The target is a glycoside hydrolase family 13 domain protein from Verrucomicrobiota.

Target sequence, possibly a single domain of the protein: MAKQTEIPKKQAFRFTDPSAQSVQLVGDFTEWQKQAIPMHKGTGGVWTASVDLKPGMHHYLFIVDGEWCDDPECTLRVPNAYGGQNMVRKVV

Starting antibody Fv, with heavy (HC) and light (LC) chains each numbered sequentially: VH: QVQLQQSAAELARPGASVKMSCKASGYTFHSSLMHWIKQRPGQGLEWIGYIDFISGLTEYNQKFRDKTTLTADKSSSTAYMQLSSLTSEDSAVYYCARPYSNLIPFAYWGQGTLVTVSA VL: QAVVTQESALTTSPGETVTLTCRSSTGAVTEDHFANWVQEKPDHLFTGLIGGTSKRVPGVPARFSGSLIGDKAALTITGAQTEDEAIYFCALGYNSQQVFGGGTKLTVL

This is the structural model for those sequences.
Amino acid sequence: MAKQTEIPKKQAFRFTDPSAQSVQLVGDFTEWQKQAIPMHKGTGGVWTASVDLKPGMHHYLFIVDGEWCDDPECTLRVPNAYGGQNMVRKVV
Amino acid sequence: QVQLQQSAAELARPGASVKMSCKASGYTFHSSLMHWIKQRPGQGLEWIGYIDFISGLTEYNQKFRDKTTLTADKSSSTAYMQLSSLTSEDSAVYYCARPYSNLIPFAYWGQGTLVTVSA
Amino acid sequence: QAVVTQESALTTSPGETVTLTCRSSTGAVTEDHFANWVQEKPDHLFTGLIGGTSKRVPGVPARFSGSLIGDKAALTITGAQTEDEAIYFCALGYNSQQVFGGGTKLTVL
Repeated sequence: MAKQTEIPKKQAFRFTDPSAQSVQLVGDFTEWQKQAIPMHKGTGGVWTASVDLKPGMHHYLFIVDGEWCDDPECTLRVPNAYGGQNMVRKVV
Repeated sequence: QVQLQQSAAELARPGASVKMSCKASGYTFHSSLMHWIKQRPGQGLEWIGYIDFISGLTEYNQKFRDKTTLTADKSSSTAYMQLSSLTSEDSAVYYCARPYSNLIPFAYWGQGTLVTVSA
Repeated sequence: QAVVTQESALTTSPGETVTLTCRSSTGAVTEDHFANWVQEKPDHLFTGLIGGTSKRVPGVPARFSGSLIGDKAALTITGAQTEDEAIYFCALGYNSQQVFGGGTKLTVL
């Protein structure tokens, strides 16, 4: 249990927006905006980042050109305090 | 340019149910939620809950959990709210509202649907 | 249940700065309440102004700003205009619940 819980696993995040000029990954693992992770724009406007995350549930969102956005491909979601939802990444 | 078109006013008797609709059009930014809000004269606004067009998940104000049912049809961009077991306390104008972003939940509002419950 | 309290009415004049406040019965309003501000004009015309305490909806005039002042959320109108005469509601978040205040009627004379 402790050994599996402590072993981070590489997690890929994607956000598709050809018109965006910046995309950042934010979540409980980045202290939200404090240590936001810049994503890299690839072919077809697909932005990517990789993050090592321990097994468990991690809450996240994207910041797209300064706007806090849902991940439209994420269906696992939980309510947040500001009238919206956080996206959830389950790491097994 | 988000526009929300709500269904026509409803006149209902006590104990009945009504179902109203809210059709969204225009580009939506960064959130797939539809919120519902009640306004009674002299009572201000009460948040009822929301539905997510993508996941179908709902969140309710506990006061309304046994009164309301929220549903959505993603293909027609239409959300629905059903009110059950109507009483005079349910006479109000009901609004749908959509977010601009995750931080701004009540950016765009429909014109409201008046529900009148006759004695 | 939390109660959100606003001034019932305020009067200002064109060109003046006016501040509307939003108080929580549970204690000080913080960034974790994510204050929202909406405007109601005659015939049930609702428009979102501010969310997340200070973030303006695109297209909202820059004279509208949101902040925390002391233990309250605040909507400040810098240089009020006659068309700003309206009812203003705030909403505060509590554990995925949203609670609206009673609204402030702003008169601009």

All structures and binding effects here, however plausible, are computed predictions rather than measurements.

Step 1 is HC D52S, and honestly, the mutant looks like a setback for predicted binding. In CDR-H2, Asp52 forms a salt bridge with target Arg77 and rests against target Gln85. The shorter, neutral serine only grazes them, and HC Asn102 also loses its hydrogen bond to the Gln85 backbone. Removing the arginine's charge partner is the likely cost. The starting design remains the parent sequence, the best so far and the base for the next mutation.

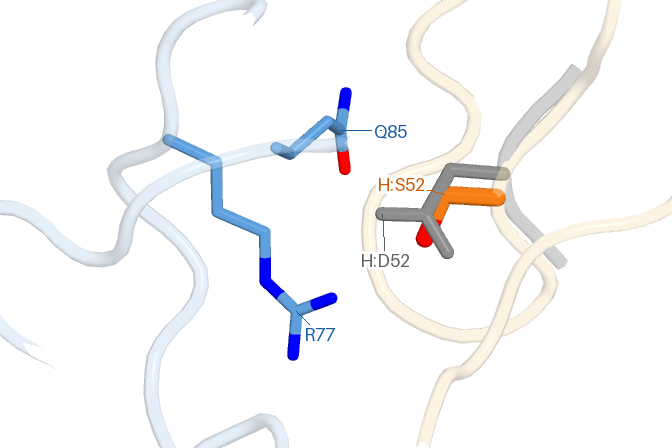
HC D52S is shown with the old side chain in gray, the new one in orange, and target Arg77 and Gln85 in blue. Throughout, dashed lines are the polar contacts of just the one model drawn; the description keeps to bonds found in a majority of the models.

In step 2, the interaction between the target and the HC S31P variant is predicted to suffer. Serine and proline alike only brush target Asp70 from this CDR-H1 position, but neighboring HC His30 loses its backbone-to-backbone hydrogen bond with Asp70. New contacts, from His30 to target Pro72 and from LC Asn95 to the backbone of target Ala81, do not compensate. Proline restricts the backbone and may bend the loop away from a useful shape. Ser31 stays.

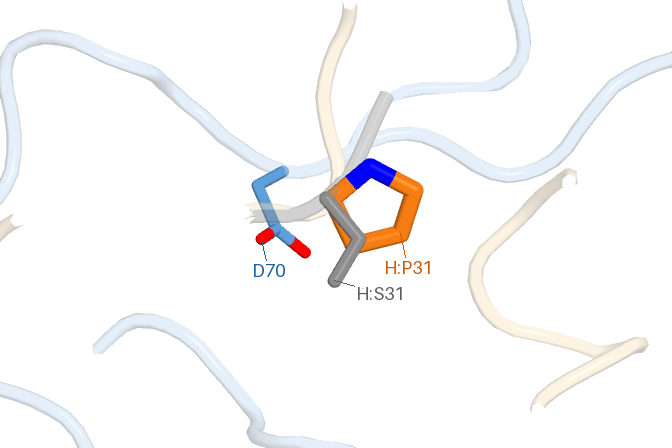
HC S31P is shown beside target Asp70.

Step 3 concerns LC V57I, and here predicted binding improves. Isoleucine adds one carbon to a hydrophobic side chain in CDR-L2. Neither residue makes lasting contact with the target, so the contacts do not explain the gain. LC V57I joins the parent sequence.

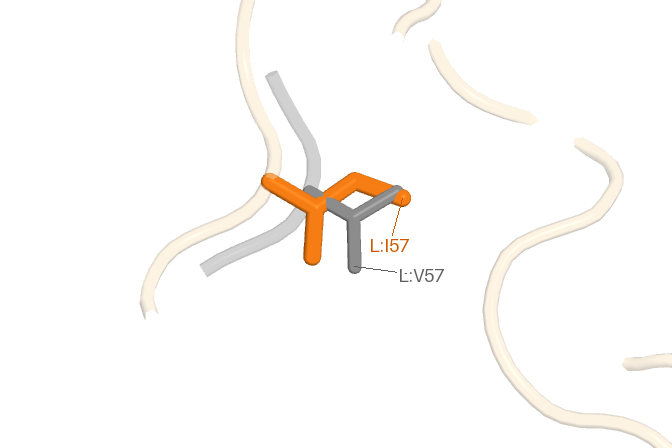
LC V57I is shown with no target residue near enough to draw.

Step 4 brings HC S31F, which looks like a large step backward in the prediction. Where serine hardly reaches target Asp70, phenylalanine lies against both Cys69 and Asp70 of the target. More contact is not necessarily better contact: a bulky, nonpolar ring may crowd the loop or shield the carboxylate from water without offering a hydrogen bond. Together with the proline result, this suggests that position 31 suits a small, polar, adaptable residue. Serine is kept.

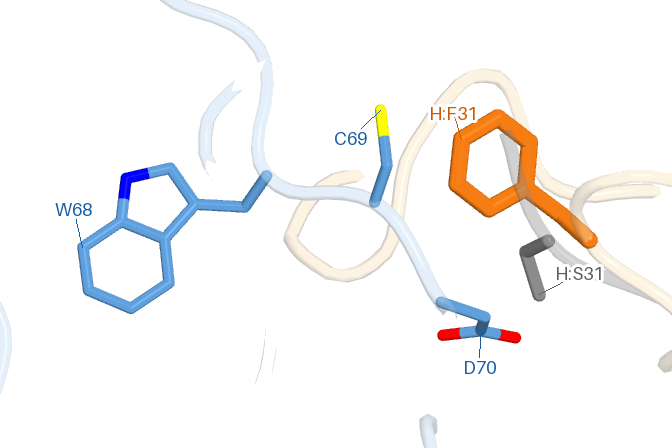
HC S31F is shown with target Trp68, Cys69 and Asp70.

In step 5, the modelled interaction with the target weakens for HC S101D. Ser101 in CDR-H3 sits at the fringe of target Glu67 and Trp68. Aspartate leans on Trp68 and hydrogen bonds to its backbone, but also brings a negative charge close to Glu67. Repulsion between the carboxylates probably outweighs the new bond, and the mutation is dropped.

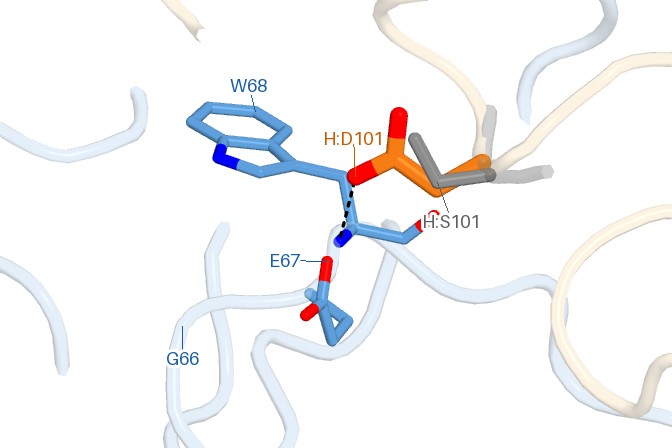
HC S101D is shown with target Gly66, Glu67 and Trp68.

Step 6 turns to HC H30R: computed binding improves. In CDR-H1, arginine preserves both the histidine's contact with target Cys69 and its backbone hydrogen bond with target Asp70, and it also reaches target Glu67. Next door, HC Phe29 settles against target Phe15. A long, positive side chain plausibly suits this acidic stretch, although the model shows it making no salt bridge. The parent sequence now carries HC H30R + LC V57I.

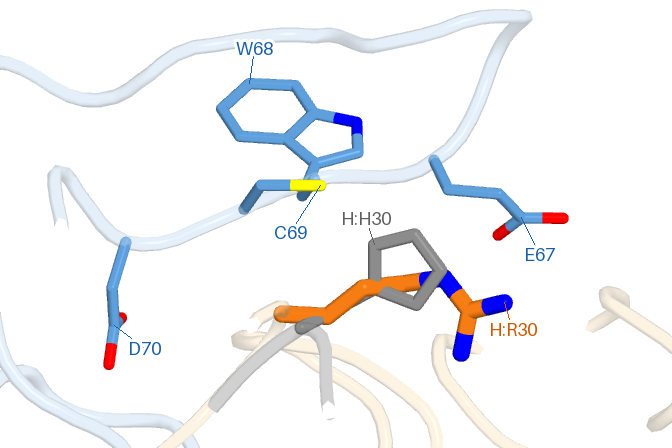
HC H30R is shown with target Glu67, Trp68, Cys69 and Asp70.

At step 7, the HC Y100R mutant frankly looks like a loss for predicted binding. Tyr100 in CDR-H3 lies against target Glu67 and hydrogen bonds to it. Arginine replaces these contacts with a salt bridge, while LC Lys55 loses its own salt bridge to the same glutamate. One charge pair is thus exchanged for another, and the missing ring packing may be what tips the balance. Tyr100 is retained.

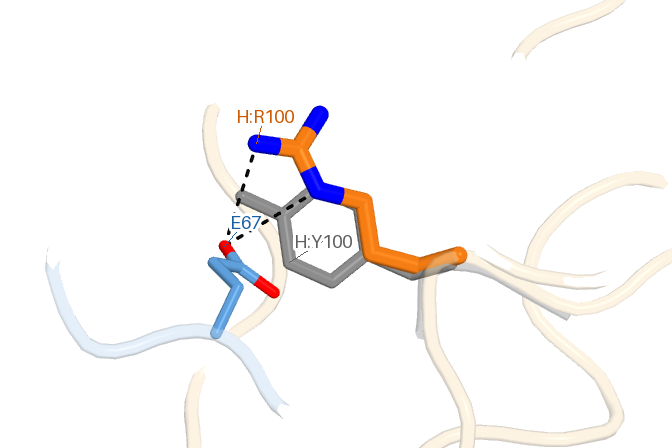
HC Y100R is shown beside target Glu67.

In step 8, the predicted interaction is essentially unaffected by HC S101N. Asparagine turns the serine's glancing contact with target Glu67 into a hydrogen bond, but the LC Lys55 salt bridge and the contact between HC Phe29 and target Phe15 disappear. Asparagine is about the size of aspartate, so its tolerance supports the idea that charge was the problem in step 5. A tie leaves the parent sequence unchanged.

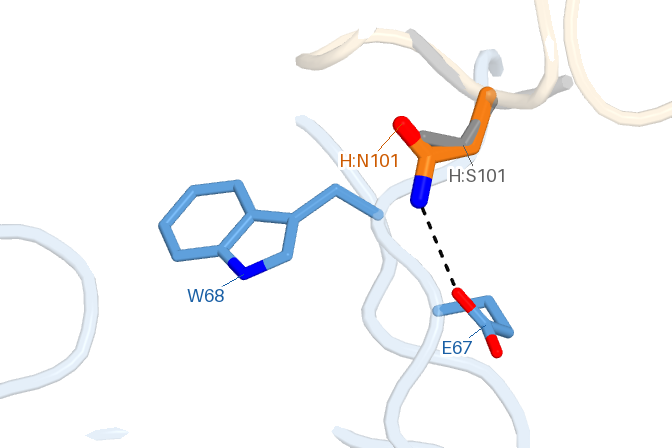
HC S101N is shown with target Glu67 and Trp68.

For HC Y100W, the subject of step 9, modelled binding holds. Like tyrosine, tryptophan rests on target Glu67 and hydrogen bonds to it. Both offer a flat aromatic surface with a polar group, and the larger ring system appears to add nothing useful. The parent sequence keeps tyrosine.

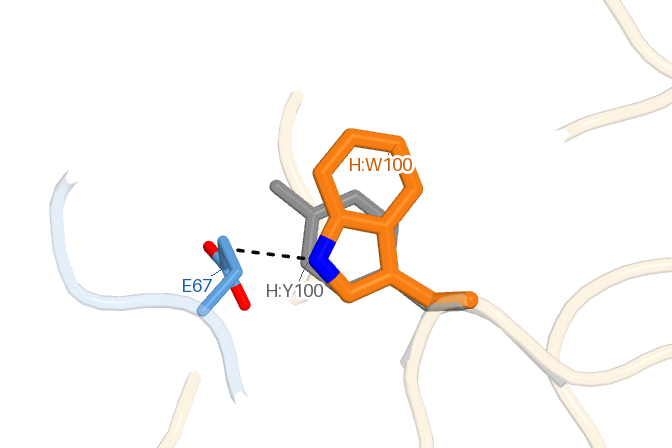
HC Y100W is shown beside target Glu67.

Step 10 is HC L103F, which honestly looks like a wash in the prediction. Leu103 in CDR-H3 nestles against target Trp68 and Tyr82, and phenylalanine does the same. Aromatic neighbors might seem to invite another ring, but it finds no new partner here. Leucine stays.

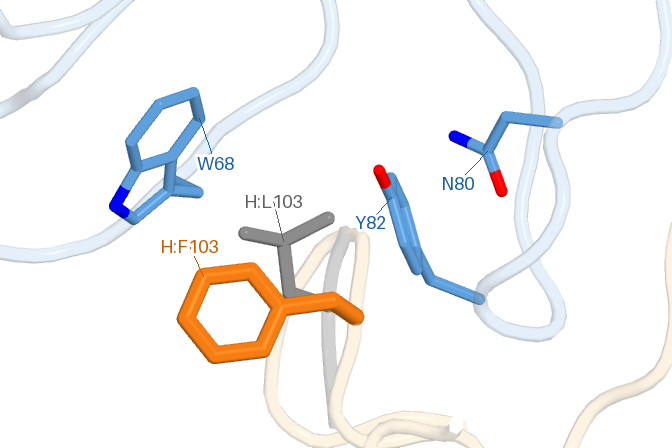
HC L103F is shown with target Trp68, Asn80 and Tyr82.

In step 11, the computed interaction between the target and the LC F34I variant is about unchanged. Phe34 in CDR-L1 sits against target Tyr82, and isoleucine maintains that contact. This suggests that ring-to-ring packing is unnecessary at this position. The mutation is not carried forward.

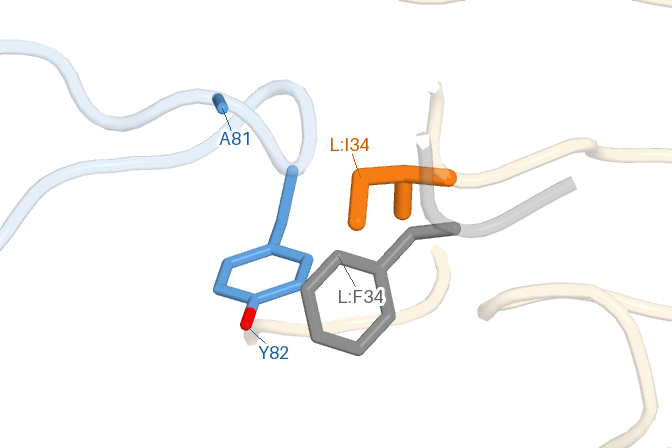
LC F34I is shown with target Ala81 and Tyr82.

Step 12 concerns HC S55N, and predicted binding holds steady. Ser55 in CDR-H2 only skims target Thr75 and Arg77. The longer asparagine hydrogen bonds to the Thr75 backbone, while HC Leu57 loses its contact with Arg77. Gain and loss may cancel, and serine remains.

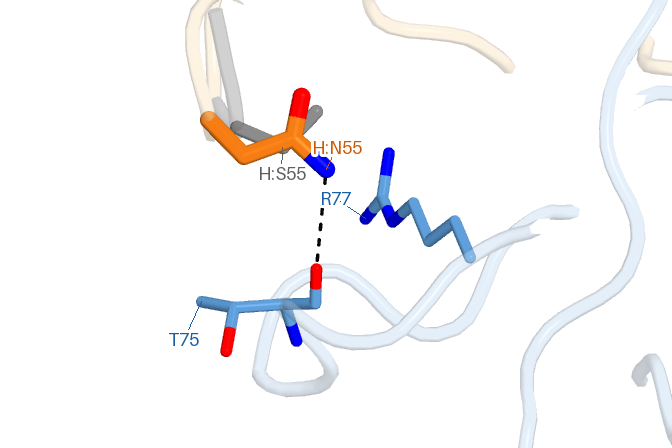
HC S55N is shown with target Thr75 and Arg77.

At step 13, the HC S32G mutant looks like a draw for modelled binding. Ser32 in CDR-H1 hydrogen bonds to target Arg77. Glycine gives up that bond and merely brushes target Asp70, and HC Ile54 comes away from target Pro72. The contacts do not show why these losses cost so little, though a hydrogen bond can be worth little when water can replace it. Ser32 is kept.

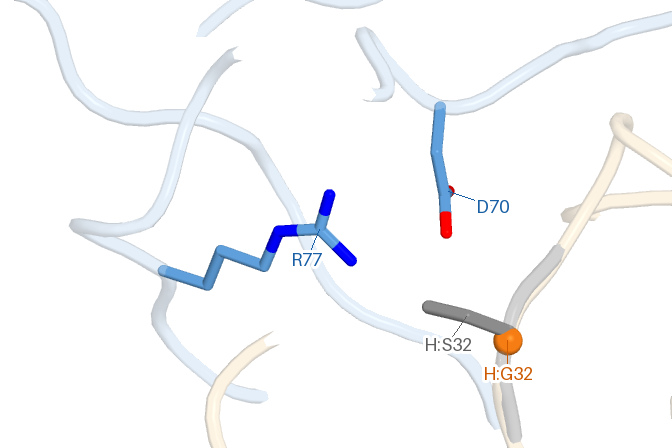
HC S32G is shown with target Asp70 and Arg77.

In step 14, the interaction with the target is predicted to benefit from LC F34S. Serine touches target Tyr82 as phenylalanine does, so the contacts alone do not account for the gain. Since isoleucine made no clear difference, simply removing the ring seems insufficient. A much smaller or more polar residue may accommodate Tyr82 more comfortably. The parent sequence becomes HC H30R + LC F34S + LC V57I.

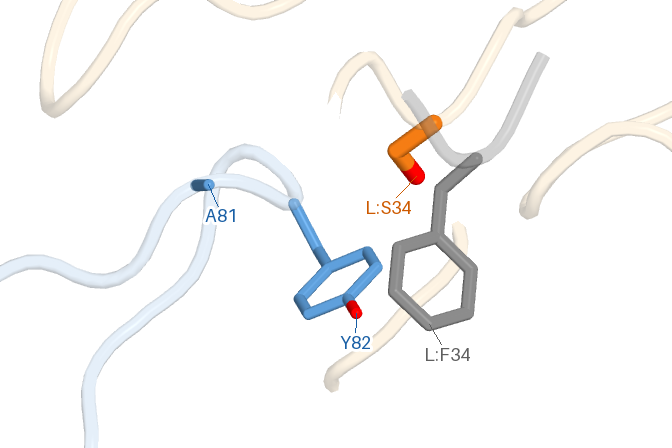
LC F34S is shown with target Ala81 and Tyr82.

Step 15 takes up HC L33S: computed binding stays level. Leu33 in CDR-H1 covers target Gly84 and Gln85, whereas serine makes only faint contact with target Gly83 and Gln85. Nearby, HC Ser31 gains a hydrogen bond to target Asp70 and HC Ser55 meets target Arg77, but HC Asp52 ends up near the like-charged Asp70. These mixed adjustments may offset the lost packing. Leucine is retained.

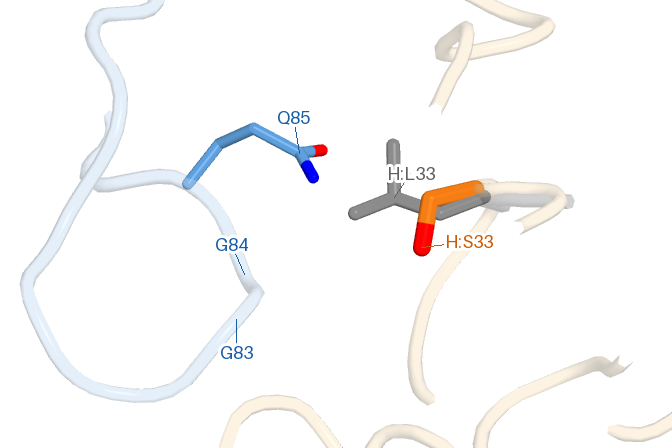
HC L33S is shown with target Gly83, Gly84 and Gln85.

Step 16 is HC L103D, and in truth the mutant looks like a wash for predicted binding. Aspartate keeps the leucine's contacts with target Trp68 and Tyr82, although the salt bridge from LC Lys55 to target Glu67 is lost. A charge would usually be costly in a sealed hydrophobic pocket, so this site may be partly open to water. The parent sequence is unchanged.

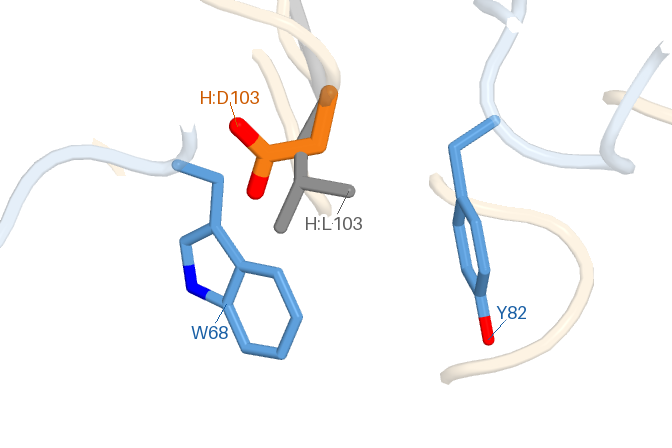
HC L103D is shown with target Trp68 and Tyr82.

In step 17, the modelled interaction is largely unaffected by HC Y100H. Histidine preserves the tyrosine's packing and hydrogen bond with target Glu67, while LC Lys55 again loses its salt bridge. That loss is therefore unlikely to explain the arginine result in step 7 by itself. What the tolerated residues share is an aromatic side chain that can hydrogen bond. Tyr100 stays.

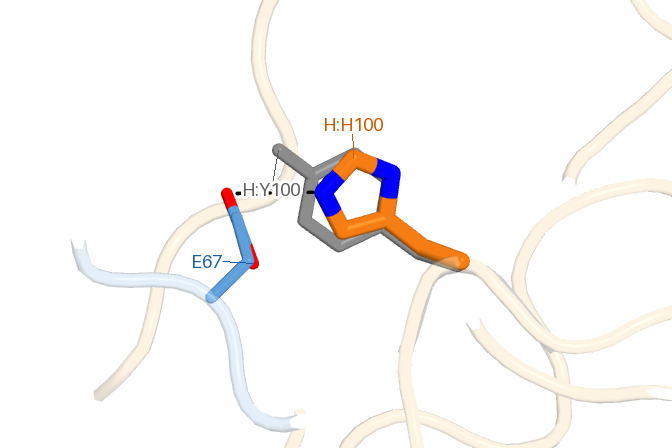
HC Y100H is shown beside target Glu67.

Step 18 concerns HC L103Y, and predicted binding holds. Tyrosine lies against target Trp68 and Tyr82 just as leucine does, and its hydroxyl gains no bond to the target. Aliphatic, aromatic and acidic side chains all fare alike here, which points to a permissive position. Leucine is kept.

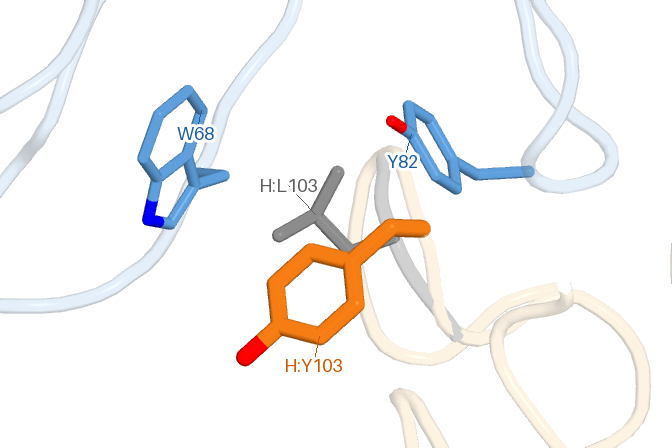
HC L103Y is shown with target Trp68 and Tyr82.

The best design overall is HC H30R + LC F34S + LC V57I. Its predicted binding is far better than that of the starting design, and its interface is modelled with confidence.

Final sequence: VH: QVQLQQSAAELARPGASVKMSCKASGYTFRSSLMHWIKQRPGQGLEWIGYIDFISGLTEYNQKFRDKTTLTADKSSSTAYMQLSSLTSEDSAVYYCARPYSNLIPFAYWGQGTLVTVSA VL: QAVVTQESALTTSPGETVTLTCRSSTGAVTEDHSANWVQEKPDHLFTGLIGGTSKRIPGVPARFSGSLIGDKAALTITGAQTEDEAIYFCALGYNSQQVFGGGTKLTVL

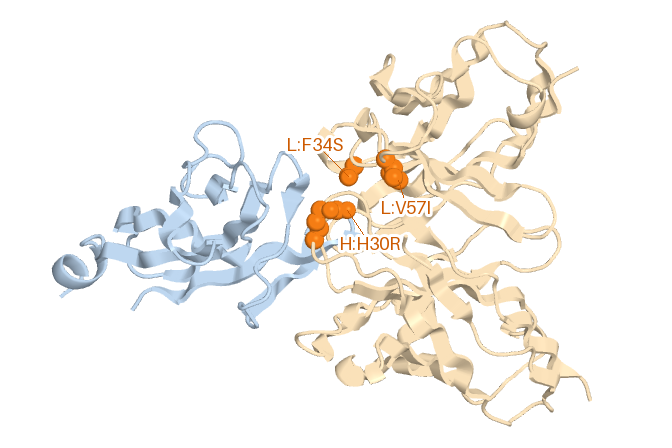
The whole final complex is shown with the target in pale blue, the binder in pale orange, and the side chains from HC H30R + LC F34S + LC V57I as orange spheres.

The predictions favor a binder that engages both the target's acidic stretch from Glu67 to Asp70 and its segment from Arg77 to Gln85. HC Asn102 links the two, resting on target Leu61 and Trp68 and hydrogen bonding to Asp70, Asn80 and the backbones of Trp68 and Gln85. HC His35, HC Tyr50, HC Pro105 and LC Gln98 gather around target Gly83 to Gln85. None of these binder residues is mutated here, so their importance is inferred from the modelled structure alone.

Among the tested positions, the predictions favor aspartate at HC 52 opposite target Arg77, arginine at HC 30 along the acidic stretch, and a hydrogen-bonding aromatic at HC 100 against target Glu67. They prefer a small, polar serine at HC 31, and also at LC 34 beside target Tyr82. Isoleucine is favored at LC 57 for reasons the contacts leave open. HC 103 accepts varied chemistry, and HC 32, 33 and 55 each tolerate the one replacement tried.

The changes to avoid, on these predictions, are proline or especially a bulky ring at HC 31, a negative charge at HC 101 next to target Glu67, arginine in place of the ring at HC 100, and loss of the acidic partner for target Arg77.